The target is the galactose-binding domain-containing beta-galactosidase protein from Timema, possibly just one domain of it: MYRVTVDVSSPHDTFLDMSSWGKGNVFVNGFNVGRYFPAAGPAKTLYIPAPLLNAGTNEILVFELFTPASQLVFRETPILG

The starting binder is an antibody Fv: VH: QVQLVQSGAEVKKPGSSVKVSCKASGGNFRSFEISWVRQAPGQGLEWMGSIIVYSGTTNYAQKFQGRVTITADESTSTAYMELSSLRSEDTAVYYCARLLLTSDNHWGQGTLVTVSS VL: DIQMTQSPSSVSASVGDRVTITCRASQGIGEILNWYQQKPGKAPKLLIYAADILNSGVPSRFSGSGSGTDFTLTISSLQPEDFATYYCQQLDDGFTFGQGTKVEIK

Predicted complex (target, then binder):
Amino acid sequence: MYRVTVDVSSPHDTFLDMSSWGKGNVFVNGFNVGRYFPAAGPAKTLYIPAPLLNAGTNEILVFELFTPASQLVFRETPILG
Amino acid sequence: QVQLVQSGAEVKKPGSSVKVSCKASGGNFRSFEISWVRQAPGQGLEWMGSIIVYSGTTNYAQKFQGRVTITADESTSTAYMELSSLRSEDTAVYYCARLLLTSDNHWGQGTLVTVSS
Amino acid sequence: DIQMTQSPSSVSASVGDRVTITCRASQGIGEILNWYQQKPGKAPKLLIYAADILNSGVPSRFSGSGSGTDFTLTISSLQPEDFATYYCQQLDDGFTFGQGTKVEIK
Repeated sequence: MYRVTVDVSSPHDTFLDMSSWGKGNVFVNGFNVGRYFPAAGPAKTLYIPAPLLNAGTNEILVFELFTPASQLVFRETPILG
Repeated sequence: QVQLVQSGAEVKKPGSSVKVSCKASGGNFRSFEISWVRQAPGQGLEWMGSIIVYSGTTNYAQKFQGRVTITADESTSTAYMELSSLRSEDTAVYYCARLLLTSDNHWGQGTLVTVSS
Repeated sequence: DIQMTQSPSSVSASVGDRVTITCRASQGIGEILNWYQQKPGKAPKLLIYAADILNSGVPSRFSGSGSGTDFTLTISSLQPEDFATYYCQQLDDGFTFGQGTKVEIK
């Protein structure tokens, strides 16, 4: 389990770039945002709707089965391909 | 502090439907996933399904697919669970709950639904 | 649906005893599991989240362990207030519960 704390000043819709991660699940503030497996399909990102984010401190839990990355990257658009 | 307050006890006849309400206060209702969990007398907890408020997306346990409908009304901060084609074995306490993988879990007080002829 | 199987169904123990409750998932769920305590007439209370993280205000005699499919809740020294029913719950796909374990104090 990998735990990341992120400060967000103004919550908006965003995407977690999981392209460097293996396979697993992500929870944002305890909410299950879904599974990722970038090697298996075109989708490389997980969508995080603005309502799931706090203004201020947010906790993200990543349950990685294979290969962890060194950082968690947020993007304004999804990554496909 | 989030609170979940449910509607009162109900007595129903077999074959009818029941609709239980769950009013949330505190927190940001749009951020909630509200689950419905029932407990028959002397029995364990049984998850029925959930709704993600901001999207309206529902997820139902296989056992209840086709009989349960879960809805949410953002304007009143209220979730609803409707169970149709009631039988005596549906007699239970019905809870609404916010179930998270964190310390921030909340349960309603429960609603007794009695199904008898 | 992911099935959660608890054992034992009930246990009768004395104050001070060590009580162990197990829970098995029908498929791997990582550490995505909560434990609850329920007393008669009340809603469940969260004890442990993410398999091994103790909820605030819960006594340190409670602990959790496990990952994948096999999980354990341990009460290191049973107290009179620990008379209750205990449930595991997965949060990986849906929110299914184990059938419960009733702990009775002699």

Binder residues carry H: or L: for the heavy or light chain and are numbered sequentially along each; target residues have no prefix. The site is largely hydrophobic. The CDR-H3 loop lies against Phe27, Gly30, Phe31 and Phe63, the other heavy-chain loops reach Phe31, Pro49, Pro51 and Leu52, and the light chain meets Phe27, Phe63 and the polar Asn25, Asn32 and Arg35. All structures here are predicted, and the binding outcomes are computed from them rather than measured. Each design is compared with its parent, the best design so far.

What is the likely effect of H:I52F, which replaces an isoleucine resting against Phe31? Likely a loss in binding. The design has no reliably predicted pose, so crowding by the larger ring is only a guess.

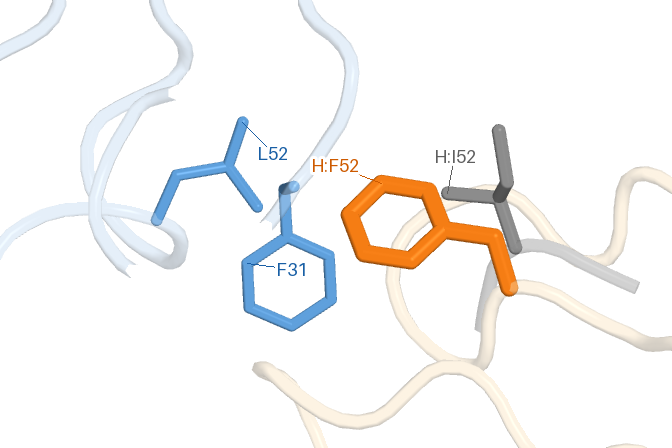
H:I52F is shown with the old side chain gray, the new one orange, and target residues Phe31 and Leu52 blue. Here and below, any dashes link polar atoms that lie close in one sampled model; the description keeps to bonds found in a majority of the models.

L:Ile53 only grazes Met1. If L:I53D were built, would it beat the parent at binding? Probably not; they are predicted to be about even, and the parent stays. The aspartate forms a salt bridge with Arg3, and L:Glu31 gains a hydrogen bond to the Met1 backbone. These polar contacts may only just repay the cost of displacing water.

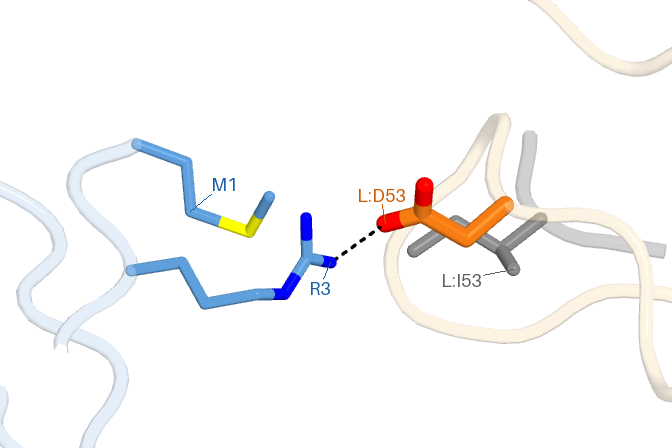
L:I53D is shown beside Met1 and Arg3.

How does H:S31G, which removes a serine side chain lying against Pro51, compare with the parent in predicted affinity? It outperforms it and becomes the new parent. Glycine only brushes Phe31, Pro51 and Leu52. Elsewhere, H:Leu101 gains contact with Leu61, while H:Tyr54 leaves Pro51 and L:Asp92 loses its backbone hydrogen bond to Asn32. A smaller, more flexible residue may let the loops settle more comfortably.

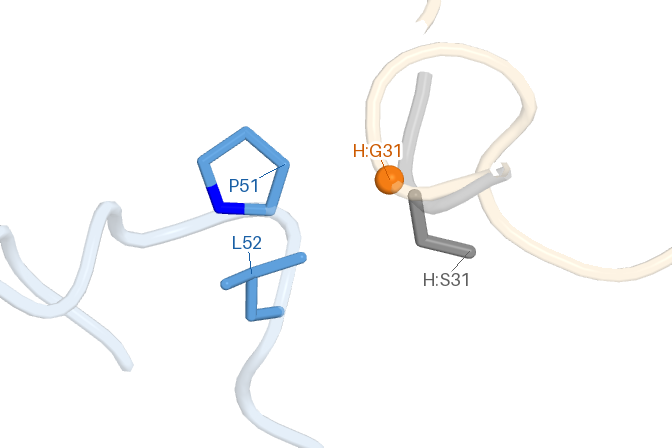
H:S31G is shown near Pro51 and Leu52.

In this parent, L:Ile53 skims Met1, and L:Leu91 makes only slight contact with Phe27 and Asn32. Could L:I53D+L:L91Q give a tighter hold? Yes, a tighter hold is predicted, and both changes carry forward. L:Asp53 pairs with Arg3, the backbone of L:Gln91 hydrogen-bonds to Asn32, and L:Ile32 meets Asn25, although H:Leu101 loses Leu61 and H:Thr102 loses Asn29. Polar residues may suit these margins of the site. L:I53D made no clear difference earlier, but L:L91Q is untested alone, so the credit belongs to the pair.

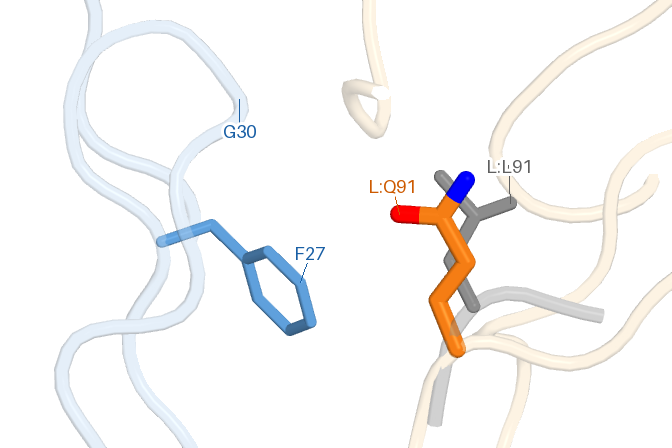
The L:L91Q change is shown with Phe27 and Gly30.

H:Ile52 still rests against Phe31. Should we expect H:I52F to leave binding intact in the new parent, or alter it? Expect it to alter binding for the worse. The ring reaches Phe31, Pro49 and Leu52, while H:Tyr54 replaces H:Asn28 against Pro51. Broader contact need not mean better fit: a setback in both parents suggests that this space suits isoleucine better than a rigid ring.

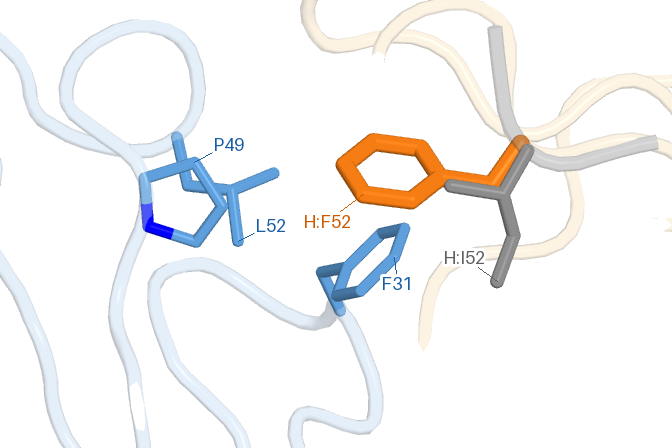
H:I52F is shown among Phe31, Pro49 and Leu52.

H:Leu101 nestles against Phe27, Gly30 and Phe63, and its backbone hydrogen-bonds to that of Gly30. Should we expect H:L101K to boost binding? No, expect a steep decline. No dependable pose emerges, but burying a charged amine between aromatic rings without an acidic partner is plausibly costly.

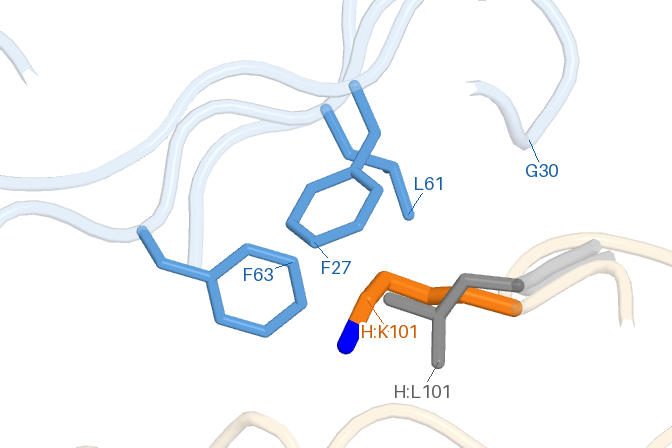
H:L101K is shown with Phe27, Gly30, Leu61 and Phe63.

What is the likely effect of H:L101Y, which puts a ring where that leucine meets Phe27, Gly30 and Phe63? Likely a large loss in binding. Tyrosine keeps both aromatic contacts and the backbone hydrogen bond but no longer packs against Gly30. Among other shifts, H:Leu100 loses Phe31 and L:Ile32 loses Phe63, suggesting that the extra bulk pushes neighbors off the target.

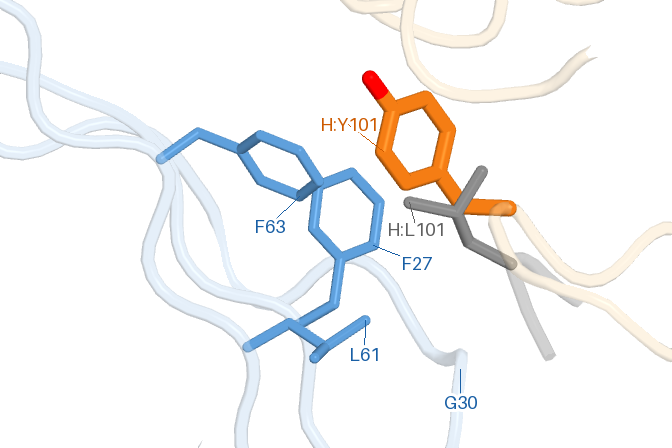
H:L101Y is shown against Phe27, Gly30, Leu61 and Phe63.

H:Asn28 touches Pro51, and H:Thr102 touches Gly30. If H:N28D+H:T102D were built, would it bind better than the parent? Probably not; it is predicted to fall far short. Its pose is uncertain. Both changes put negative charge against uncharged surface, which may be unfavorable, but their effects cannot be separated.

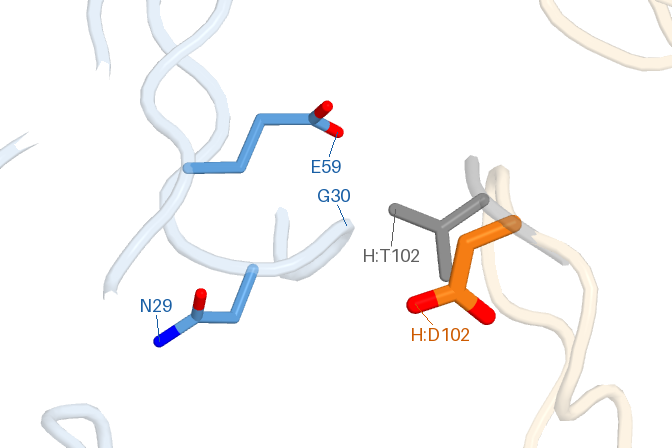
H:T102D is shown near Asn29, Gly30 and Glu59, with the design laid onto the parent's pose.

H:Leu101 contacts Phe27, Gly30 and Phe63, while the backbone of L:Gln91 bonds to Asn32. How does H:L101V+L:Q91D compare with the parent in predicted affinity? It falls well below it, with no trustworthy pose. Valine may be too short to fill the leucine's place, aspartate may bring charge too near Phe27, or both may contribute.

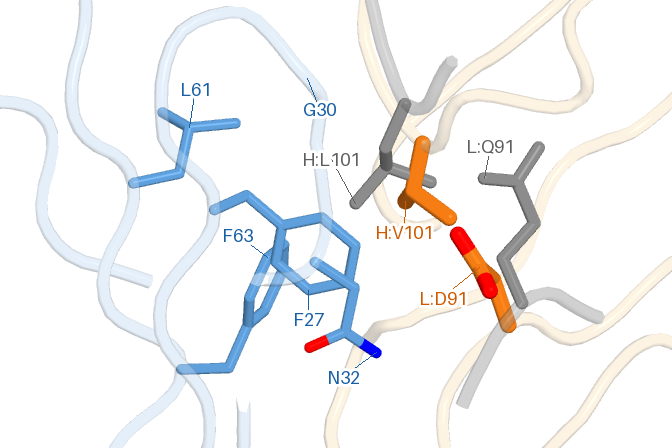
H:L101V+L:Q91D is shown with Phe27, Gly30, Asn32, Leu61 and Phe63.

H:Gly31 lightly brushes Phe31, Pro51 and Leu52, and H:Tyr54 lies on Pro49 and Leu52. Could H:G31R+H:Y54F tighten the hold? No, the modelled hold is much looser. Arginine meets Pro51 and hydrogen-bonds to Asn54, phenylalanine adds Pro51 to the tyrosine's contacts, and L:Asp92 bonds to Asn25. However, H:Asn28 and H:Arg30 lose Pro51, and H:Thr102 loses Gly30. The new contacts may displace better ones, though neither change can be blamed alone.

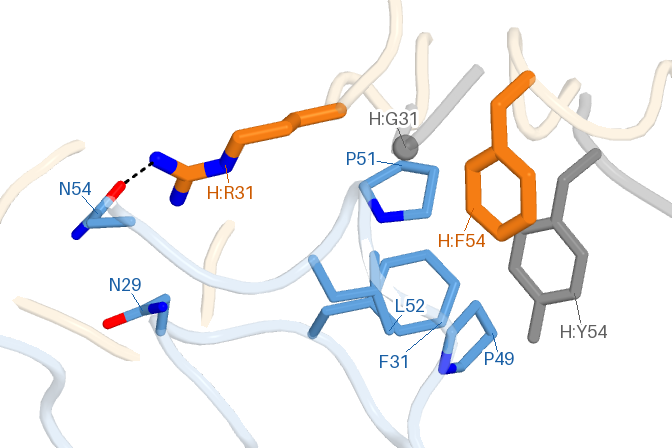
H:G31R+H:Y54F is shown with Phe31, Pro49, Pro51, Leu52 and Asn54.

H:Leu100 covers Gly30 and Phe31. Should we expect H:L100Q to preserve binding or alter it? Expect binding to become much worse. Glutamine stays on Gly30 and hydrogen-bonds to the Asn29 backbone, but gives up Phe31, and L:Gln91 loses its bond to Asn32. The new polar contact apparently cannot replace hydrophobic packing on the ring.

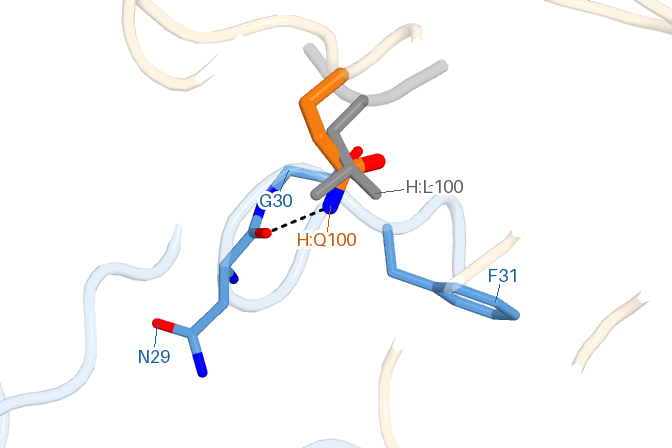
H:L100Q is shown beside Asn29, Gly30 and Phe31.

Should we expect a boost from H:L101I, which swaps the leucine on Phe27, Gly30 and Phe63 for its isomer? No, expect a sharp decline in binding. Isoleucine still touches both rings but loses the packing and backbone hydrogen bond with Gly30, and H:Leu100 loses Phe31. Branching closer to the backbone may keep the loop from seating, so hydrophobicity alone seems insufficient.

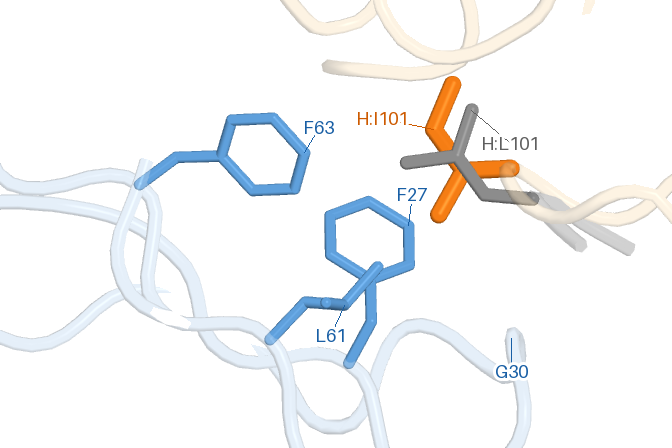
H:L101I is shown among Phe27, Gly30, Leu61 and Phe63.

What is the likely effect of H:L100A, which trims the leucine on Gly30 and Phe31 to a methyl group? Likely a loss in binding. Alanine keeps only Gly30. H:Arg98 gains a hydrogen bond to the Asn29 backbone, but L:Ile32 loses Phe63 and L:Gln91 loses its bond to Asn32. The side chain is probably too short to cover Phe31.

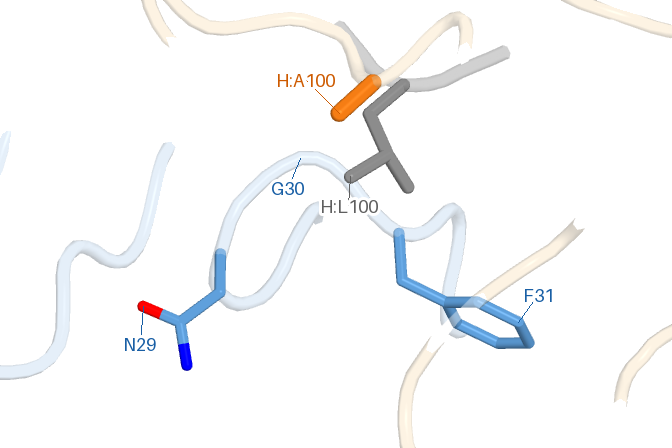
H:L100A is shown near Asn29, Gly30 and Phe31.

If H:L100S were built, replacing the same leucine on Gly30 and Phe31, would it beat the parent? Probably not; its predicted binding is far weaker. Serine scarcely reaches Asn29 and Gly30, while H:Thr102 loses Gly30 and L:Ile32 loses Phe63. Glutamine, alanine and serine all forfeit Phe31, and the polar ones fare worse, suggesting that both reach and nonpolar character matter.

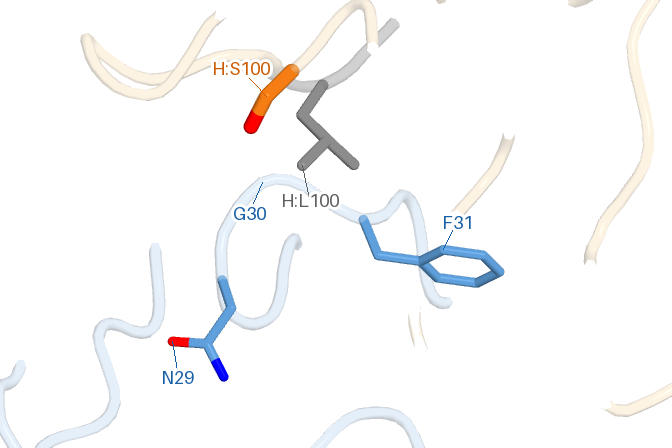
H:L100S is shown with Asn29, Gly30 and Phe31.

H:Phe32 makes only glancing contact with Phe31. How does H:F32D compare with the parent in predicted affinity? It falls far short. Aspartate touches Phe31 just as lightly, and the shifts around Pro51 and Phe27 do not explain the result. The binder's ring may support its own loops in a way that a small, charged residue cannot.

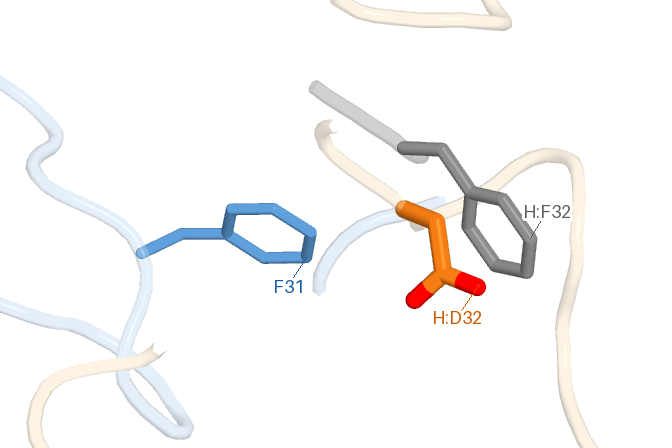
H:F32D is shown beside the target's Phe31.

L:Gly30 has no consistent contact with the target. Could L:G30S give a tighter hold? Yes, a tighter hold is predicted, and the change is kept. Serine settles against Phe63 with no contacts lost elsewhere. It probably extends the cover that L:Glu31, L:Ile32 and H:Leu101 already give that ring.

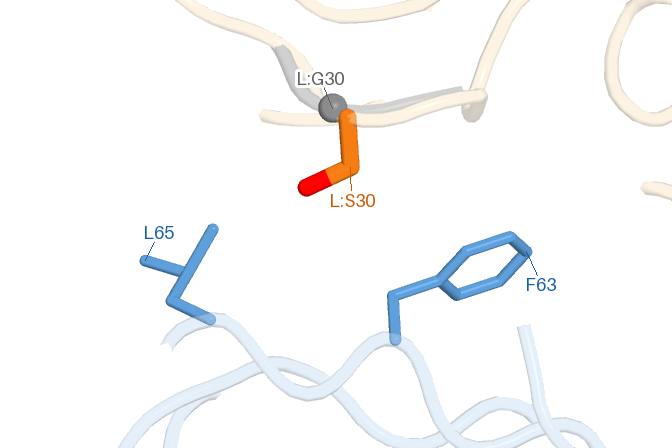
L:G30S is shown near Phe63 and Leu65.

The best design overall is H:S31G+L:G30S+L:I53D+L:L91Q. It is predicted to bind far better than the starting antibody, with moderate confidence in the modelled interface. Its sequence is: VH: QVQLVQSGAEVKKPGSSVKVSCKASGGNFRGFEISWVRQAPGQGLEWMGSIIVYSGTTNYAQKFQGRVTITADESTSTAYMELSSLRSEDTAVYYCARLLLTSDNHWGQGTLVTVSS VL: DIQMTQSPSSVSASVGDRVTITCRASQGISEILNWYQQKPGKAPKLLIYAADDLNSGVPSRFSGSGSGTDFTLTISSLQPEDFATYYCQQQDDGFTFGQGTKVEIK

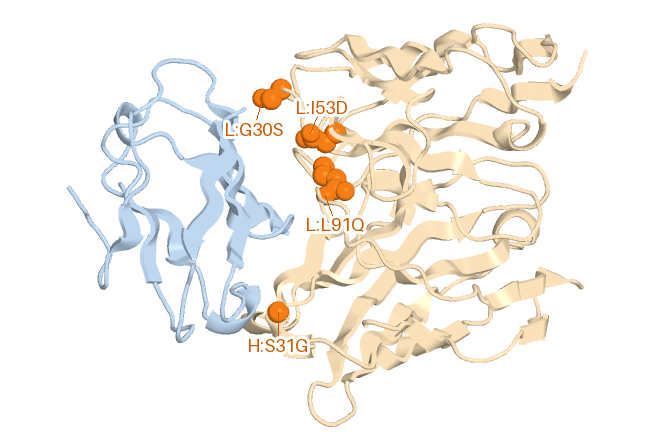
The whole final complex is shown with the target pale blue, the binder pale orange, and side chains that differ from the start as orange spheres.

Against this target, the predictions favor a closely fitted hydrophobic center. H:Leu100 covers Gly30 and Phe31, while H:Leu101 meets Phe27 and Phe63 and bonds to the Gly30 backbone. Leucine is preferred to every alternative tried at either position, even isoleucine at H:101. Around them, the predictions favor keeping H:Ile52 on Phe31, retaining the H:Phe32 ring, and using small residues at H:Gly31 and L:Ser30. At the polar margins, they favor L:Asp53 and L:Gln91 together, facing Arg3 and Asn32, alongside the existing salt bridge from L:Asp92 to Arg35.

The predictions disfavor charge, extra bulk or altered branching at H:101, short or polar side chains at H:100, phenylalanine at H:52 and aspartate at H:32. They also disfavor H:N28D+H:T102D, H:G31R+H:Y54F and H:L101V+L:Q91D, each judged only as a pair. An added hydrogen bond is not expected to help if it costs the packing on Gly30 and the aromatic rings around it.